Substitutions in a minibinder against a folate-binding domain protein

The target is an aminomethyltransferase folate-binding domain-containing protein from Rhodospirillales.

Target sequence: MAPGTVSPTAFSRRSYVYRSLEAKGAEWAALRDAAVAMRLGRPVEEEVGIGRRLGLTDLSPLPRTGFKGTGTIEWLTSQGLTIGPESNMAYRQADGSLAARLAPSEIFLIDGLKGEAGLIDRLNGAWAWGTEKPRKLIGYPMPRSESHCWFMVSGWQAPAMFAKVCGVDLRAHKFKQGQIAQTSVAKISAIAIRDYFGELPAYHLLTDSASAEYMWACIVDAMAEFGGQPIGLAALRRLAETR

Starting binder sequence: GKTPAELFEEMEELLEEVEEIDDEEFREAFREAKELAEKIAEAFKKNDLEEIIKYEREMFRIFDDAEFDDEAREFRNKFFKLYSELFLAFLRAR

Here is the predicted structure of the unmutated complex.
Amino acid sequence: MAPGTVSPTAFSRRSYVYRSLEAKGAEWAALRDAAVAMRLGRPVEEEVGIGRRLGLTDLSPLPRTGFKGTGTIEWLTSQGLTIGPESNMAYRQADGSLAARLAPSEIFLIDGLKGEAGLIDRLNGAWAWGTEKPRKLIGYPMPRSESHCWFMVSGWQAPAMFAKVCGVDLRAHKFKQGQIAQTSVAKISAIAIRDYFGELPAYHLLTDSASAEYMWACIVDAMAEFGGQPIGLAALRRLAETR
Amino acid sequence: GKTPAELFEEMEELLEEVEEIDDEEFREAFREAKELAEKIAEAFKKNDLEEIIKYEREMFRIFDDAEFDDEAREFRNKFFKLYSELFLAFLRAR
């Protein structure tokens, strides 16, 4: 499939690792205001198999938001979010988004793989409208100052790969679904979140967008000994549905 | 690329090396993993995707809870690299 169904340079938001994805033969599609790499030069069936064993997907174009400050948890709960009491835990929402509780009064909300931003848009709208919300207390949307690249590492060999670059033991019996590690990955501060993919390990990896190319390259290098490779969003979506 | 038969031959050679390691738990895990790889190959012949996924899950799980030293982990990594090549060889043959 020739690249260029859409041009990523025609969008206001695009991958921080655009050049790396283009080198892999990325096929781009429009998703809201962003271009997303749907496939990386292989048949989707091959990419699904790769992702089940060890895959790396760029999710940076997908929506996310954040809130912090006194009153944040109470406000988000009043808006219908389900947020448990433990910090460094992520809580699945009804629309498929994931509310990552990074600290007692700090939530980083990442969208589901479809990128539809239902809950995110509603919260941002409700926040902008009100004067008695967490914004009044300290909190407001973080993304303007918090440009994070966002990757997913998926597959049975993801914990073994992470052992090469991360001091936290991410094996399934040590790092449960929903757990968050705020730690160093490839010597860069990062947030690792184990998603709810059932038995298949899948980890969101978030770090400063300025470090995106470095982090991507380090993970690609680390996964090479296991046969791991980058995959597109189409394969990751299919993998999520069949697991 | 190598054929599935060639890849299975390499897996058998690797198993022979593993049989000399003084760690029966690791040797048994490795034998079981190889048996599962053979079941996956049969599932490919039947185009039974659900069986492929099932046996692959079981095969990778074998090593999840095992605590092995560095030498054993290198054998595990070699096995899974061969398996990855085998998987792609079967997928492309379909």

All structures and binding outcomes here are computed predictions, not measurements.

Step 1 makes Ile53Asp and Ser84Trp in the starting binder, our first parent sequence. Ile53 rests against the target's Arg52, and Ser84 hydrogen-bonds to the target's Arg53. The predicted effect is a large drop in binding, and no reliable complex forms. Tryptophan may be too bulky for serine's place, though either substitution could be responsible.

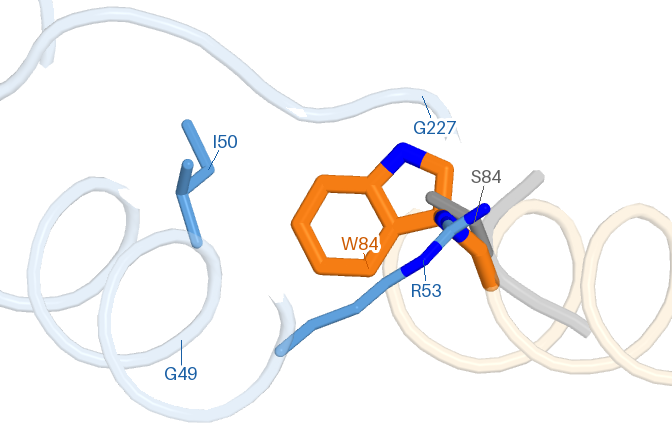
Ser84Trp near the target's Gly49, Ile50, Arg53 and Gly227, with the old side chain gray, the new one orange and target residues blue. These views use one predicted model apiece and draw its polar contacts as dashes; the text counts only contacts that most of the models share.

Step 2 pairs Ile53Gln with Arg57Leu. Ile53 touches the target's Arg52, while Arg57 lies against the target's Trp156 and forms a salt bridge with its Glu199. With these in place, predicted binding is far weaker, with no dependable placement. Leucine cannot form the salt bridge, which is one plausible cause.

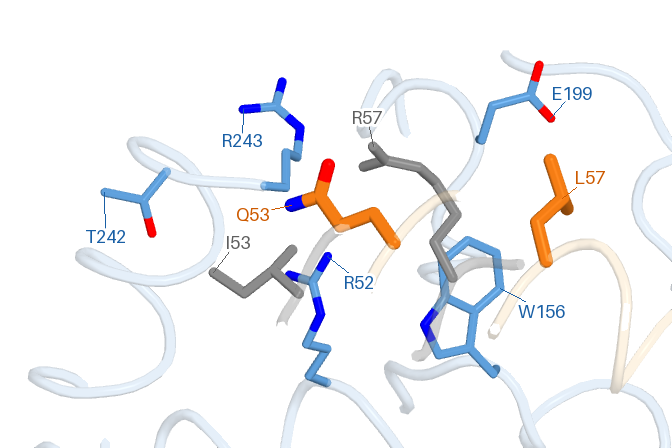
Arg57Leu and Ile53Gln with the target's Arg52, Trp156 and Glu199.

Step 3 tries Glu20Lys and Asp64Glu. Glu20, in the binder's first helix, has no lasting target contact, and Asp64 only grazes the target's Arg171 and His173. When both are introduced, the modelled complex is tighter. Lys20 stays off the interface, Glu64 also brushes the target's Ala172, and the binder's Asn77 and Lys81 now lean on the target's Glu225. Glutamate's longer reach may help, but these light contacts do not settle the cause. This variant becomes the parent sequence.

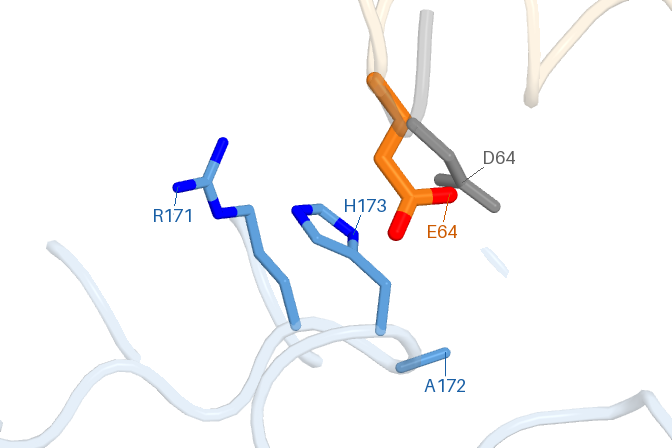
Asp64Glu beside the target's Arg171, Ala172 and His173.

Step 4 makes Arg61Tyr and Arg92Ile. Arg61 lightly touches the target's Glu199, and Arg92 forms a salt bridge with the target's Glu46 while sitting near its like-charged Arg42. The variant is predicted to bind much more loosely and finds no convincing position. Losing positive charges beside the target's glutamates may outweigh any relief from repulsion.

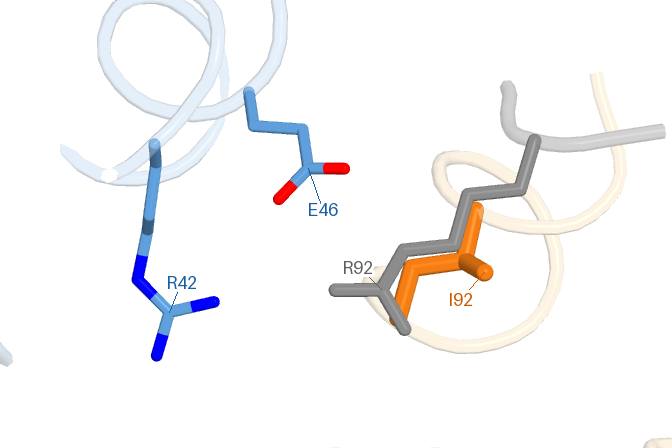
Arg92Ile near the target's Arg42 and Glu46.

Step 5 tests Leu91Arg alone. Leu91, in the binder's fourth helix, lies against the target's Glu45 and Glu46. Predicted binding falls sharply, and the binder's placement becomes uncertain. An arginine beside glutamates looks attractive on paper, but leucine probably fits against their nonpolar stems in a way that a long, charged side chain cannot.

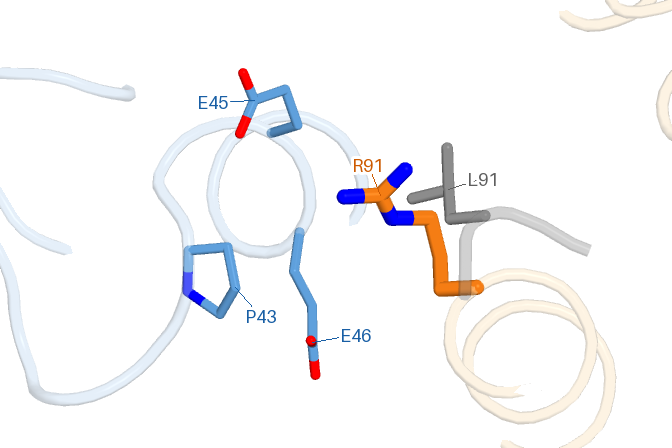
Leu91Arg with the target's Pro43, Glu45 and Glu46.

Step 6 is Phe80Ser, replacing a ring that presses on the target's Gln157. With serine in place, predicted binding is stronger than for the parent sequence. Ser80 hydrogen-bonds to that glutamine, although the binder's Lys81 loses its contact with the target's Glu225. A small hydroxyl group seems to suit the polar amide better than a large hydrophobic ring does. Phe80Ser is carried forward.

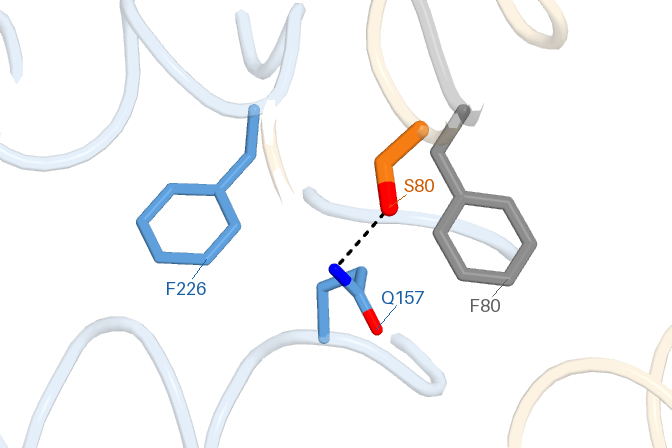
Phe80Ser beside the target's Gln157 and Phe226.

Step 7 combines Ser80Gln with Leu91Arg, replacing the serine bonded to the target's Gln157 and the leucine against its Glu45 and Glu46. The complex is predicted to be far weaker, with no settled arrangement. Leu91Arg did this by itself, so we learn little about glutamine at position 80.

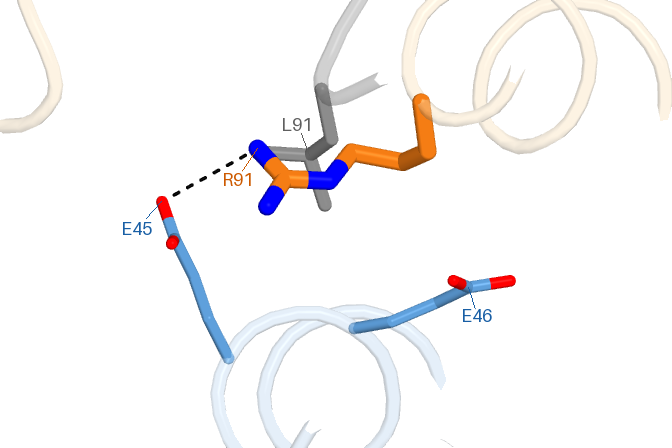
Leu91Arg next to the target's Glu45 and Glu46.

Step 8 makes Glu56Trp and Arg61Lys. Glu56 touches the target's Arg53 and hydrogen-bonds to its Trp156, while Arg61 forms a salt bridge with the target's Glu199. This variant is expected to bind far more loosely and cannot be placed reliably. Lysine keeps the charge, so crowding by tryptophan is a reasonable suspicion, but neither substitution is tested alone.

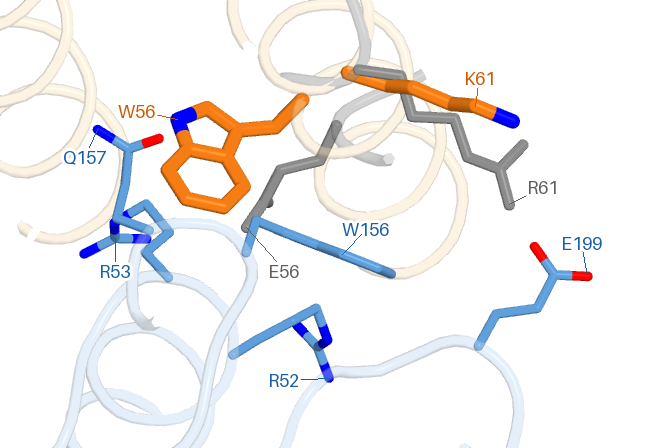
Glu56Trp and Arg61Lys, overlaid on the parent's pose, near the target's Arg52, Arg53, Trp156, Gln157 and Glu199.

Step 9 tests Arg57Tyr, at the third-helix position that meets the target's Trp156 and Glu199. The computed effect is a steep loss of binding, without a trustworthy complex. Tyrosine could lie against tryptophan but offers the glutamate no opposite charge, which suggests that the salt bridge matters.

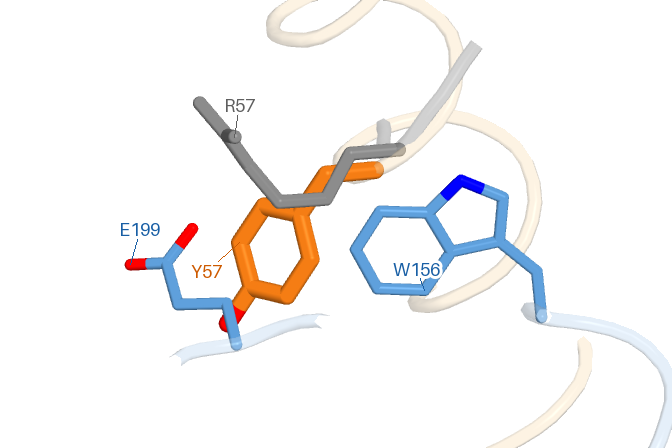
Arg57Tyr with the target's Trp156 and Glu199.

Step 10 introduces Arg57Lys and Ser84Lys. Arg57 pairs with the target's Glu199, and Ser84 hydrogen-bonds to the target's Arg53. With both lysines, predicted binding is much weaker and no clear pose emerges. Position 57 stays positive, whereas position 84 puts a long cation beside an arginine, making it the likelier culprit.

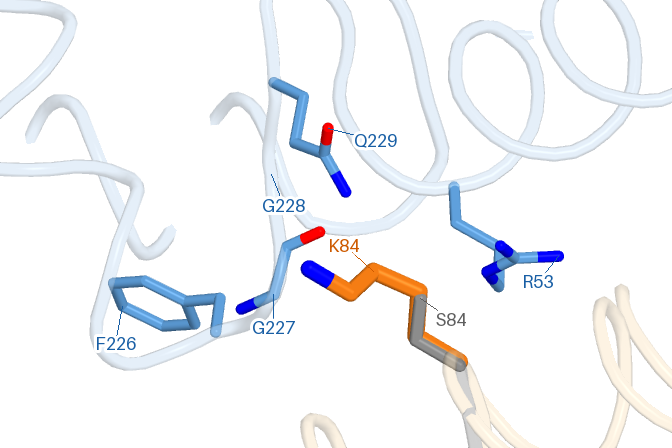
Ser84Lys, overlaid on the parent's pose, near the target's Arg53, Phe226, Gly227 and Gln229.

Step 11 makes Ile62Ala and Leu88Met. Ile62 does not consistently touch the target, while Leu88 rests on the target's Glu46. The modelled complex is weaker. Met88 contacts the target's Ile50 instead, and the binder's Glu56 gains a salt bridge to the target's Arg52. The shifted contact may be less useful, or alanine may support the binder's fold less well.

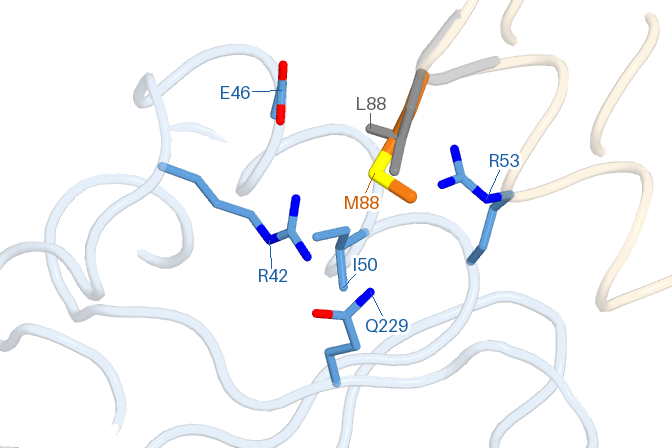
Leu88Met among the target's Arg42, Glu46, Ile50 and Arg53.

Step 12 is Arg76Phe, at a residue that just brushes the target's Ala160 and Phe226. The variant is predicted to bind much more loosely. Phe76 only skims the target's Gln157, and the salt bridge from the binder's Glu56 to the target's Arg52 appears again. The contacts do not explain so large a loss.

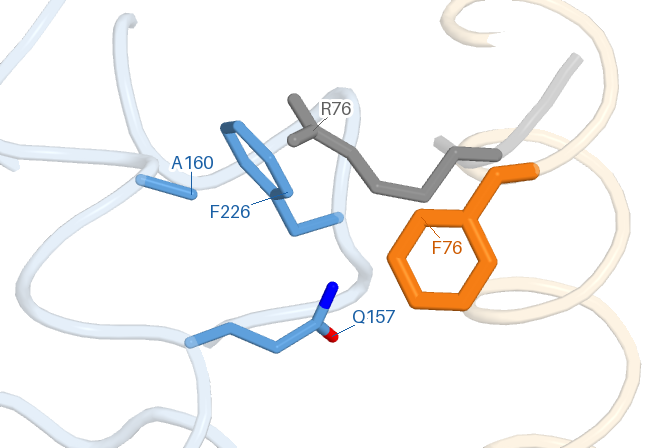
Arg76Phe near the target's Gln157, Ala160 and Phe226.

Step 13 pairs Phe60Tyr with Glu64Ser. Phe60 sits against the target's Arg53, Trp156 and Gln157. In the current parent sequence, Glu64 touches the target's Arg171 and hydrogen-bonds to the backbone of its Ala172. Predicted binding is reduced. Tyr60 keeps the same neighbors, but Ser64 loses the hydrogen bond, and the binder's Arg57 fits less closely against the target's Glu199, despite gains elsewhere. Serine may be too short, though the tyrosine hydroxyl could also contribute.

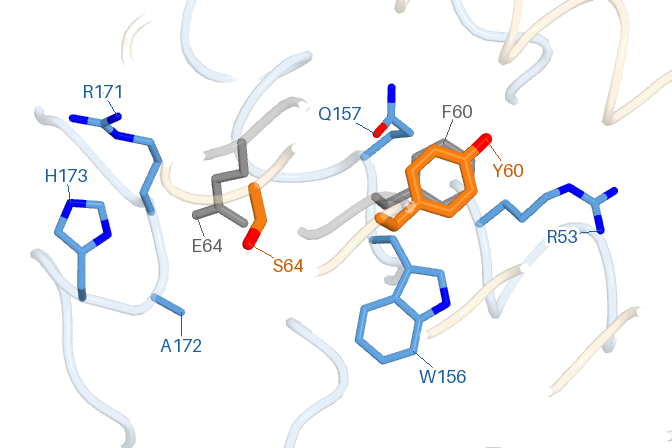
Phe60Tyr and Glu64Ser with the target's Arg53, Trp156, Gln157, Arg171 and Ala172.

Step 14 tries Leu91Lys, again replacing the leucine against the target's Glu45 and Glu46. With lysine there, predicted binding is far weaker and the pose unreliable. This matches arginine, supporting the idea that nonpolar fit matters more here than opposite charge.

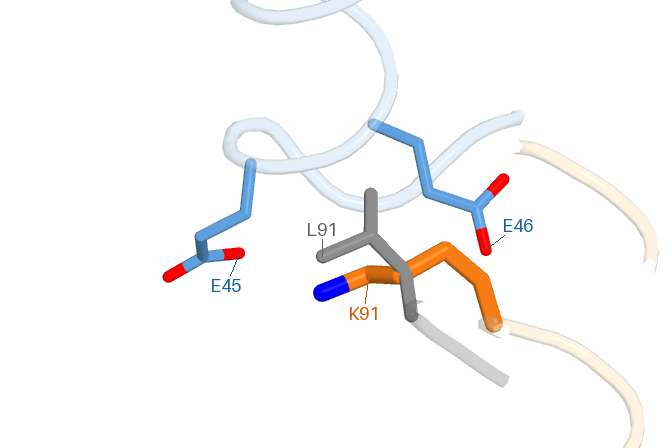
Leu91Lys beside the target's Glu45 and Glu46.

Step 15 makes Ile53Pro and Leu88Lys, whose original side chains touch the target's Arg52 and Glu46, respectively. The modelled complex is about as tight as before. Both new residues keep those partners, while neighboring contacts are gained and lost. Proline often disrupts helices, but may be tolerated this early in one, and lysine's stem may stand in for leucine. The parent sequence is retained.

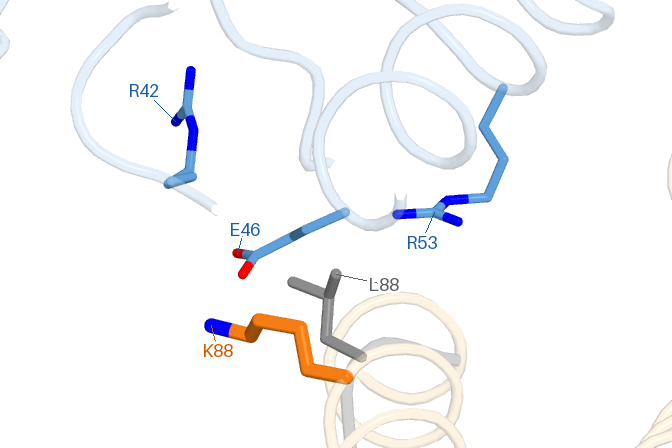
Leu88Lys with the target's Arg42, Glu46 and Arg53.

Step 16 combines Arg57Tyr with Lys81Gln. Arg57 meets the target's Trp156 and Glu199, and Lys81 touches the target's Gly227. The variant is expected to bind far more loosely. Tyr57 hydrogen-bonds to the target's Glu199 and Gln81 to the backbone of its Ala224 and Glu225, while the binder's Asn77 leaves the target's Phe226. The new hydrogen bonds apparently cannot make up for the salt bridge, in keeping with step 9.

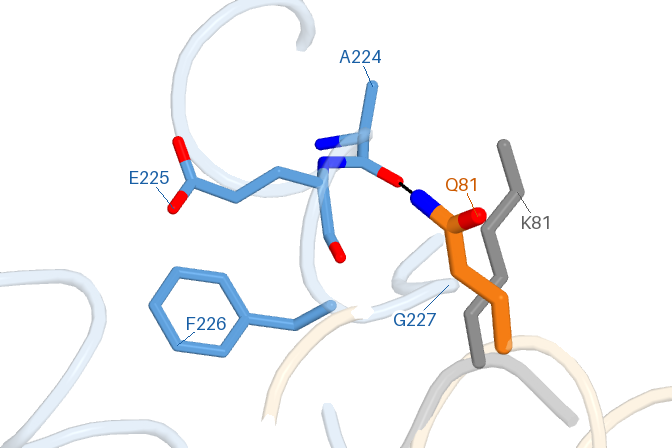
Lys81Gln along the target's Ala224, Glu225, Phe226 and Gly227.

Step 17 makes Arg57Lys and Phe87Tyr. Arg57 lies on the target's Trp156 and pairs with its Glu199, while Phe87 covers the target's Gly49 and Arg53. Predicted binding improves on the parent sequence. Lys57 keeps the tryptophan contact and salt bridge, Tyr87 keeps the ring contacts and adds a hydrogen bond to the target's Arg52, and the binder's Lys81 returns to the target's Glu225. The added hydroxyl plausibly helps, although the substitutions are not separated. Both are kept, and the tolerance of Lys57 points further toward Ser84Lys as the problem in step 10.

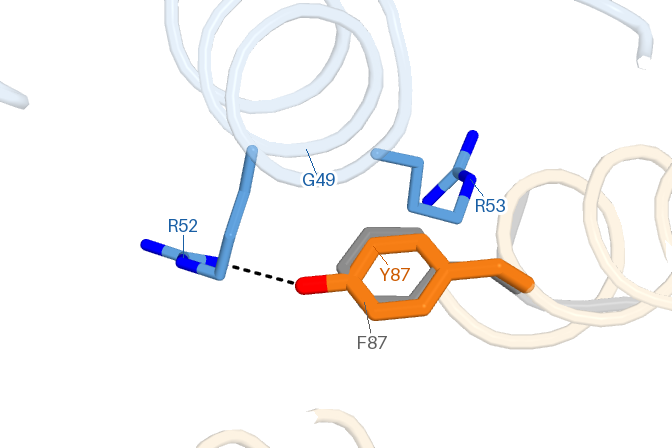
Phe87Tyr with the target's Gly49, Arg52 and Arg53.

The best design carries Glu20Lys, Arg57Lys, Asp64Glu, Phe80Ser and Phe87Tyr. It is predicted to bind far better than the starting binder, with a confidently modelled interface.

Final binder sequence: GKTPAELFEEMEELLEEVEKIDDEEFREAFREAKELAEKIAEAFKKNDLEEIIKYEKEMFRIFEDAEFDDEAREFRNKFSKLYSELYLAFLRAR

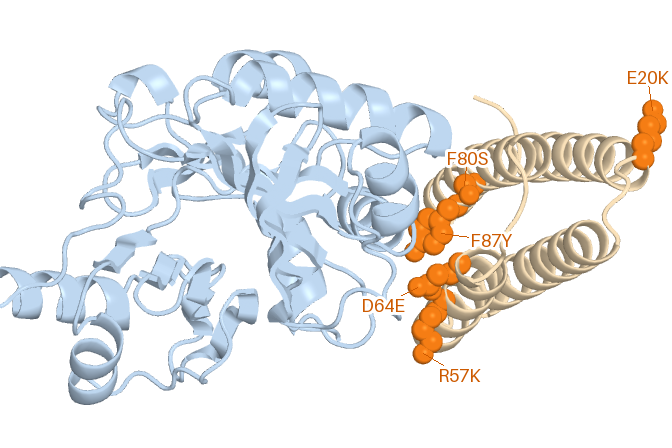
The final complex, with the target pale blue, the binder pale orange and side chains that differ from the start as orange spheres.

The predictions favor a binder that engages this target through its third and fourth helices. Binder residues Glu56, Phe60, Tyr83, Ser84 and Tyr87 surround the target's Arg53, with Tyr87 also reaching its Arg52. Position 57 wants a positive side chain that lies along the target's Trp156 and pairs with its Glu199, joined by the binder's Arg61. Serine suits position 80, opposite the target's Gln157, and the binder's Asn77 and Lys81 meet the loop-adjacent helix end around the target's Glu225 and Phe226. The target's Glu45 and Glu46 are best met by leucine at 91, with salt bridges coming from the binder's Arg92 and Arg94.

The clearest things the predictions discourage are a positive charge at 91, tyrosine at 57 and phenylalanine at 76. Large side chains at 56 or 84 and a short one at 64 also look unfavorable, though that evidence comes only from paired substitutions.